# Fitting a nanobody to an Lrp family regulator

An aspartate at the end of a helix, just ahead of a short loop, was the most distinctive residue of this site. The target was a DNA-binding Lrp family transcriptional regulator from Phyllobacterium, and the binder was a 124-residue nanobody. Every structure and outcome here was predicted by computer, and none was tested at the bench.

Target sequence: MKPVFLQLQCFPGKTYEVAAALFEREIVSELYSTSGDYDLLMKIYIPEDQDIGKFINDNVLDIAGIARSLTTMTFTAF

Starting binder: QVQLQESGGGLVQPGGSLRLSCAASGFTFSDYLMSWVRQAPGEGREWVSDINSSGKNIFYADSVKGRFTIARDNVKNTLYLLMDSLKSDDTAVYYCARRKPYSGYSERDPYGHWGQGTQVTVSS

Structure prediction before any mutation:
Amino acid sequence: MKPVFLQLQCFPGKTYEVAAALFEREIVSELYSTSGDYDLLMKIYIPEDQDIGKFINDNVLDIAGIARSLTTMTFTAF
Amino acid sequence: QVQLQESGGGLVQPGGSLRLSCAASGFTFSDYLMSWVRQAPGEGREWVSDINSSGKNIFYADSVKGRFTIARDNVKNTLYLLMDSLKSDDTAVYYCARRKPYSGYSERDPYGHWGQGTQVTVSS
């Protein structure tokens, strides 16, 4: 099972509320606040029987307070 | 075929109230997070509020918190914004927006569909 990484940009002042909502969904493997254009970096594992796009839509992008997202798939672990 | 139509704007005195509506059609409204976004003259767009698909997860910009209330009616496919204690700084065109579903690595426009907007003017 390979990780999927998401970077999330939150509306001003909403980063900790978004982080709490993510943890309530019980999908977070790792979650960090970050500098730069994005506010959060998240590592998740998507169940193999689920479509990746639908999983992200239902569990991440349905959380209020997220302005933008960038998803990075992984191929080879070294 | 996705359509969003805002209504309920107008001219109001400071301290007044307005109720904006956004009628949605051409998609399954209850599957989508919805937003109100406003744009004042000469300024960029400002996020006002989000409400998730079920209506249980809601956020407001600090500038409107305590004065504005977002709601949705998933039976009537309608998004609402109740605006109380209006101030001159609330003068803007208000847009209803639908959160764009994830379709890959692209993040060009997180709100793939917008209405035409409704003008709210707060002046004495």

Numbering runs sequentially along each chain, without an antibody scheme. Each candidate was made from the baseline, meaning the best design up to that point.

## 1. N57T and P110N

The binder's Asn57, in CDR2, lay against target Ala64 and hydrogen-bonded to its backbone, while Pro110, in CDR3, rested on target Ala67 and Arg68. The pair was predicted to make binding worse and was dropped. Asn110 added hydrogen bonds to target Ala67 and Ser69, and binder Tyr111 met target Phe11, but Thr57 only grazed Ala64. Losing that grip, or proline's rigidity, may have outweighed the gains.

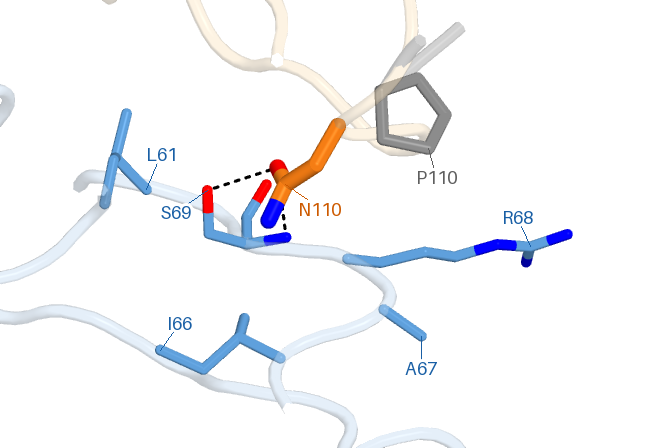
P110N near target Ala67, Arg68 and Ser69, with the old side chain gray, the new one orange and target residues blue. Here and below, any dashes link polar atoms that lie close in one sampled model; the discussion ignores those that don't recur across predictions.

## 2. Y105R and P110S

In CDR3, Tyr105 leaned on target Met73, and Pro110 on target Ala67 and Arg68. After these replacements, the binder was expected to hold on far more loosely than the baseline, which stayed in place. The candidate could not be positioned reliably, so there were no new contacts to explain the loss.

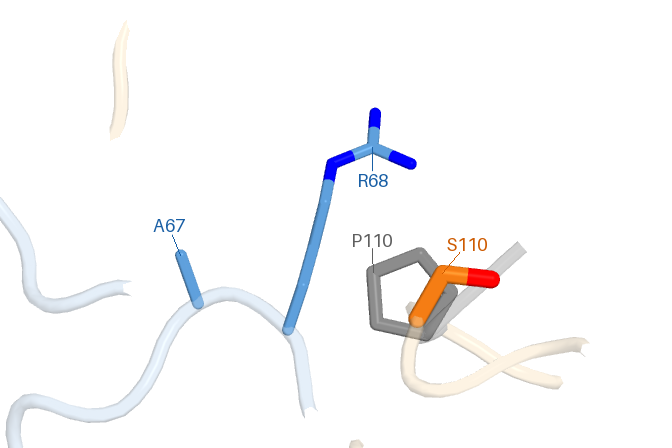
P110S beside target Ala67 and Arg68, overlaid on the baseline's pose.

## 3. N57L, Y102M and E107L

Binder Asn57 bonded to the backbone of target Ala64. In CDR3, Tyr102 covered target Gly53, Ile56 and Thr71, its backbone bonding to the target's own Asn57, while Glu107 skimmed target Arg68 through Leu70. The set amounted to a large downgrade in predicted binding and was discarded. No dependable placement emerged. Leucine cannot form asparagine's side-chain hydrogen bonds, and methionine lacks a flat ring, so either could have contributed.

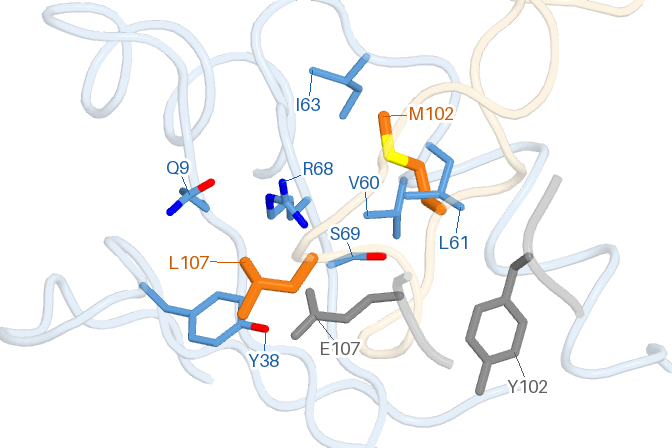
Y102M and E107L overlaid on the baseline's pose, with target Leu61, Arg68 and Ser69.

## 4. N52R and F59G

In CDR2, Asn52 touched target Asp62, and Phe59 spread across target Lys14, Glu17, Ala64 and Gly65. These replacements rendered the modelled binder far less sticky, and neither was kept. Its position was uncertain. Removing a broad aromatic contact was a plausible cause, though the bulkier arginine could have shared the blame.

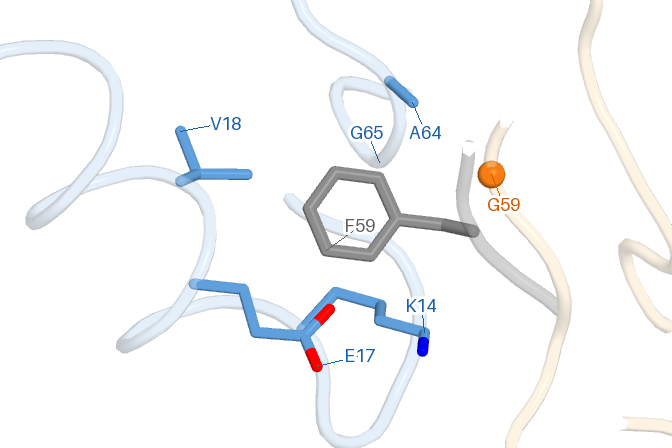
F59G with target Lys14, Glu17, Val18, Ala64 and Gly65.

## 5. N52S, R99N and K100N

Binder Asn52 sat against target Asp62. In CDR3, Arg99 hydrogen-bonded to the backbone of target Leu61 and Ile66, while Lys100 only brushed Leu61. The three replacements made computed binding far worse, so the baseline stood. There was no trustworthy complex to inspect, but asparagine was probably too short to span the backbone groups that arginine had reached.

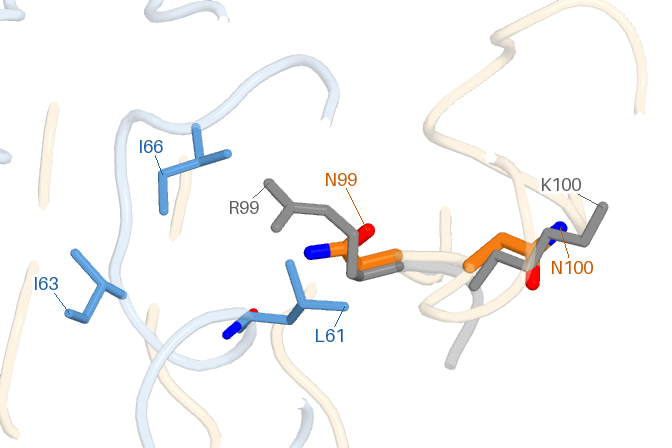
R99N and K100N superimposed on the baseline's pose, near target Leu61, Ile63 and Ile66.

## 6. Y105G and S106E

The binder's Tyr105 contacted target Met73, whereas Ser106 had no consistent partner. With both replaced, the binder was predicted to hold on more tightly, and this candidate became the baseline.

Gly105 formed a backbone-to-backbone hydrogen bond with target Thr71, and Glu106 settled against target Leu70. Glycine may have let CDR3 approach the target strand while glutamate supplied a longer contact surface, though neither was tested alone. The gain came despite binder Pro110 leaving target Arg68 and binder Arg108 moving near that same positive charge.

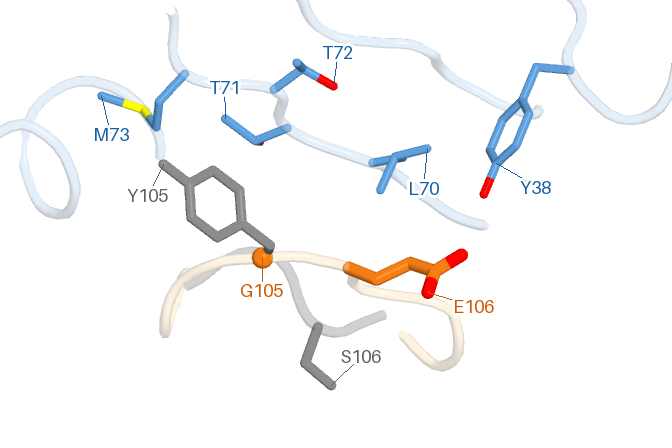
Y105G and S106E with target Tyr38, Leu70, Thr71 and Met73.

## 7. Y102R, G105S and R108L

Binder Tyr102 covered the patch around target Ile56, Gly105 bonded to target Thr71, and Arg108 sat near target Arg68. This combination counted as a large downgrade to expected binding and was set aside. The binder's placement was unresolved. Any relief from charge repulsion was perhaps overwhelmed by putting arginine on a largely nonpolar patch, or by losing glycine's backbone freedom.

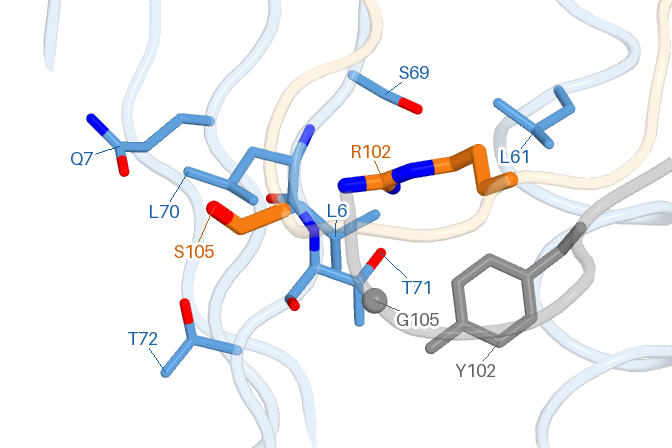
Y102R and G105S overlaid on the baseline's pose, near target Leu61, Leu70 and Thr71.

## 8. F59L and R99M

In this baseline, binder Phe59 rested on target Glu17 and Ala64, and Arg99 still bonded to the backbone of target Leu61 and Ile66. The replacements left the binder far less sticky in the prediction and were rejected. No reliable binding geometry was found. Methionine cannot donate arginine's hydrogen bonds, and leucine offers less surface than phenylalanine, so both were suspects.

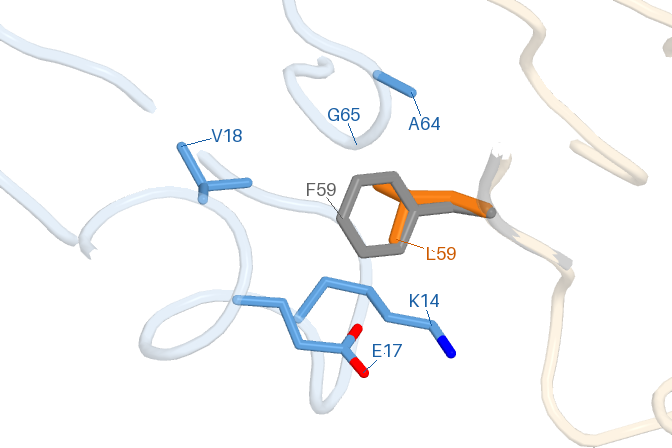
F59L placed on the baseline's pose, with target Lys14, Glu17, Val18 and Ala64.

## 9. Y32H and L33F

In CDR1, Tyr32 made glancing contact with target Asp62, and Leu33 nestled against target Asp62, Ile63 and Ala64. The pair was predicted to make binding far worse, leaving the baseline unchanged. Phenylalanine may have been too bulky for leucine's space, but without a credible arrangement of the chains that remained a guess.

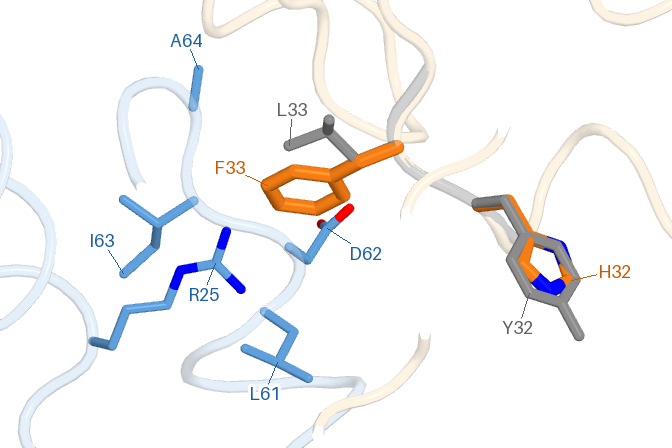
L33F and Y32H superimposed on the baseline's pose, beside target Asp62, Ile63 and Ala64.

## 10. N52S and S53K

Both CDR2 residues faced target Asp62: Asn52 lay against it, and Ser53 hydrogen-bonded to it through side chain and backbone. After the replacements, the modelled hold was looser than the baseline's, and they were dropped. Lys53 gained a salt bridge to target Asp58 and kept the backbone bond, but Ser52 scarcely reached Asp62, and binder Leu33 lost target Ile63. The new charge pair apparently did not repay a poorer local fit.

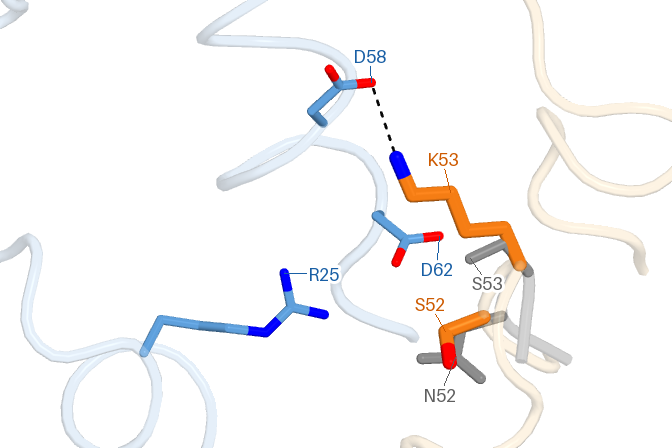
S53K and N52S with target Arg25, Asp58 and Asp62.

## 11. Y102F and E107Q

Binder Tyr102 lay over target Gly53, Ile56 and Thr71, and Glu107 now paired backbone to backbone with target Ser69. These replacements were an upgrade to predicted binding and were carried forward.

Phe102 kept the old contacts and added target Leu61, while Gln107 preserved the backbone bond. Binder Leu33 lost touch with target Ala64. Removing the hydroxyl may have suited the nonpolar patch, although removing the charge at binder position 107 could also have helped.

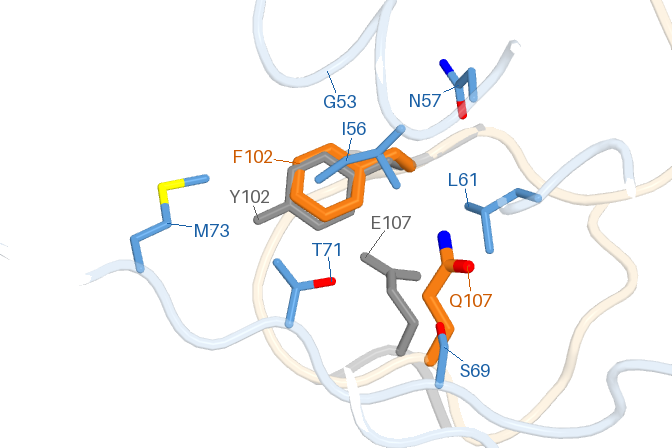
Y102F and E107Q with target Gly53, Ile56, Leu61, Ser69 and Thr71.

## 12. D50I and S53R

In CDR2, Asp50 touched target Ala64 and hydrogen-bonded to the backbone of target Gly65, while Ser53 bonded to target Asp62. The pair rendered the binder far less sticky in the computation, so candidate 11 remained the baseline.

Ile50 gave up the Gly65 bond and lay against target Phe11 and Ala64. Arg53 formed salt bridges with target Asp58 and Asp62, and contacts shifted around binder Leu33, Trp47 and Phe59. These changes looked chemically reasonable and did not explain so large a loss.

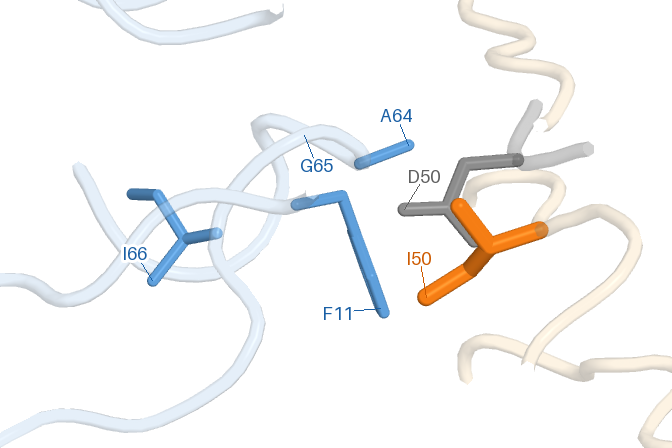
D50I with target Phe11, Ala64, Gly65 and Ile66.

## 13. D50I, S53R and Y111F

Binder Asp50 and Ser53 again started out bonded to target Gly65 and Asp62, respectively, and Tyr111 in CDR3 only grazed target Phe11. Together, the three replacements made predicted binding better, and all entered the baseline.

Ile50 and Arg53 made the same contacts as in candidate 12, but Phe111 now joined Ile50 against target Phe11. Elsewhere, binder Phe102 lost target Leu61, and Gly105 lost its bond to target Thr71. Only Y111F separated the two candidates, so it accounted for the reversal in this background. Plausibly, a ring without a hydroxyl fitted better into the nonpolar cluster around Phe11.

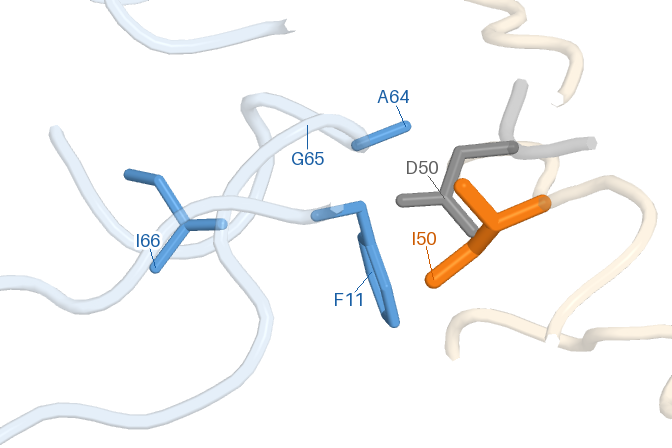
D50I in this candidate, beside target Phe11, Ala64, Gly65 and Ile66.

## 14. N52F and E106L

Binder Asn52 now hydrogen-bonded to target Asp62, while Glu106 bonded to target Tyr38 and rested on Leu70. After these replacements, the binder was expected to hold on far more loosely, and the baseline was retained. No convincing docked structure resulted. Neither new side chain could form hydrogen bonds, which suggested that at least one position needed its polar group.

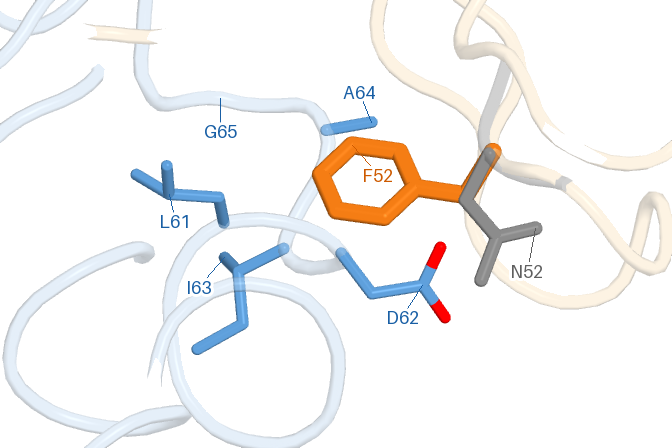
N52F overlaid on the baseline's pose, near target Leu61 through Gly65.

## 15. I50D and R53S

Binder Ile50 contacted target Phe11 and Ala64, and Arg53 bridged target Asp58 and Asp62. Restoring their starting residues while keeping Phe111 was a downgrade to computed binding and was not adopted.

Asp50 regained its bond to target Gly65 but left Phe11, and Ser53 bonded to Asp62 without the salt bridges. Thus Ile50 and Arg53 were favored as a pair alongside Phe111, yet disfavored alongside Tyr111. A replacement's value could depend on the rest of the binder.

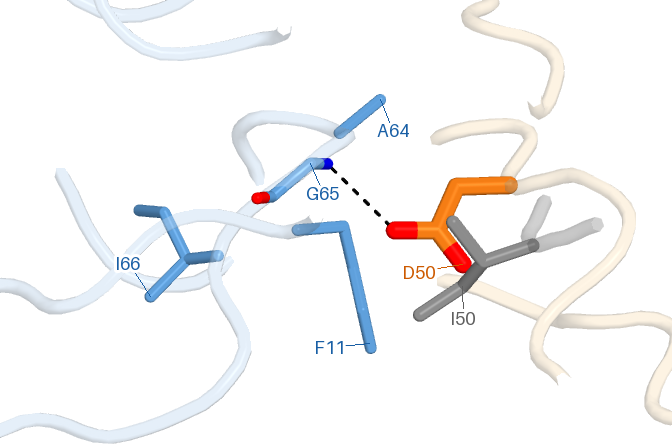
I50D with target Phe11, Ala64, Gly65 and Ile66.

## 16. R53K and F102T

Binder Arg53 paired with target Asp58 and Asp62, and Phe102 covered target Gly53, Ile56 and Thr71. The replacements left the modelled binder less sticky and were discarded. Lys53 retained the Asp58 salt bridge but lost the one to Asp62, and Thr102 merely brushed target Asn57 and Leu61. Binder Glu106 also lost its bond to target Tyr38. Arginine's broad charged group, the ring's coverage, or both probably mattered.

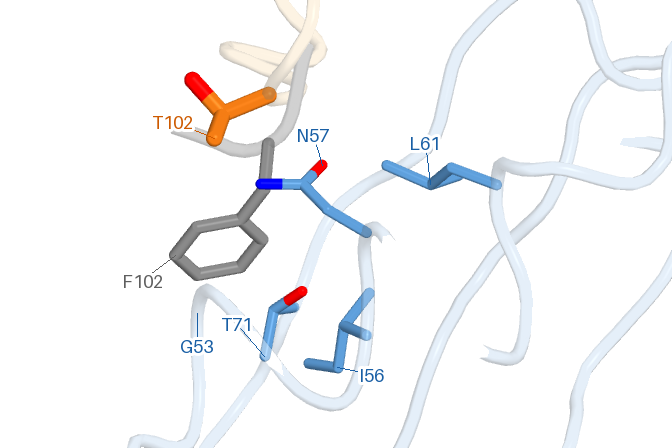
F102T with target Gly53, Ile56, Asn57, Leu61 and Thr71.

## 17. I51F and R53G

In CDR2, Ile51 hardly reached target Ala64, while Arg53 engaged target Asp58 and Asp62. This pair was predicted to make binding far worse and was not kept. Phe51 found no lasting partner, and Gly53 retained only the backbone bond to Asp62. Binder Trp47 and Asn57 also lost contacts, although CDR3 gained backbone bonds. Losing the salt bridges likely hurt, and the larger Phe51 may have disturbed CDR2.

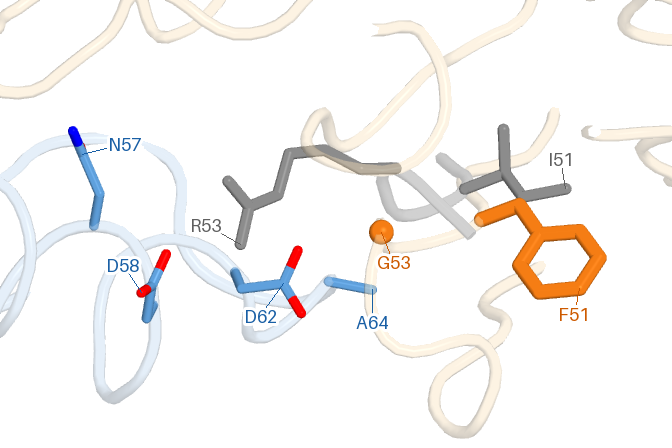
R53G and I51F with target Asn57, Asp58, Asp62 and Ala64.

## What the predictions favored

Candidate 13 was the best design overall, with far better predicted binding than the start and a confidently modelled interface. It carried D50I, S53R, Y102F, Y105G, S106E, E107Q and Y111F.

Final binder: QVQLQESGGGLVQPGGSLRLSCAASGFTFSDYLMSWVRQAPGEGREWVSIINRSGKNIFYADSVKGRFTIARDNVKNTLYLLMDSLKSDDTAVYYCARRKPFSGGEQRDPFGHWGQGTQVTVSS

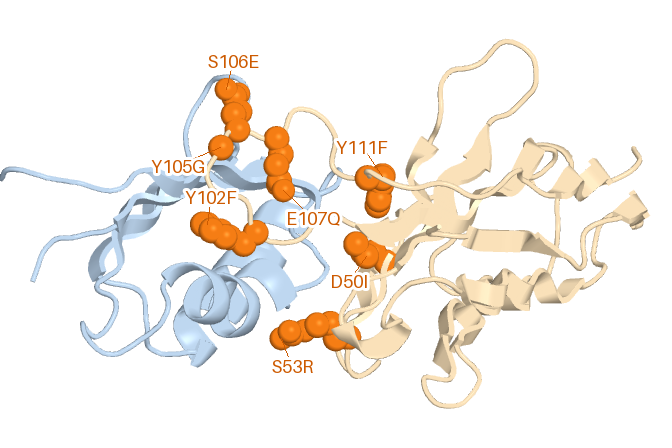
The whole final complex, with the target pale blue, the binder pale orange and side chains that differ from the start as orange spheres.

At the target's acidic helix, the predictions favored polar and positive partners: binder Asn52 bonding to Asp62, and Arg53 bridging Asp58 and Asp62. Around target Phe11, they favored a nonpolar cluster of binder Trp47, Ile50 and Phe111, with the Ile50 and Arg53 pair helping only once Phe111 was present.

The best design also kept aromatic rings at binder position 59, over target Glu17 and Ala64, and at 102, over target Gly53 and Ile56. Binder Leu33 fitted against target Asp62 and Ala64, while binder Asn57 and Arg99 hydrogen-bonded to the target's backbone. Along the target strand, the favored CDR3 had a small Gly105, followed by Glu106 reaching target Tyr38 and Gln107 bonding to target Arg68 and Ser69.

The predictions disfavored candidates that removed those rings, replaced binder Asn52, Asn57, Arg99 or Pro110, or enlarged Leu33. Because replacements came in groups, these were warnings rather than single-position rules. New hydrogen bonds or salt bridges did not guarantee better predicted binding, especially when established contacts were lost along the way.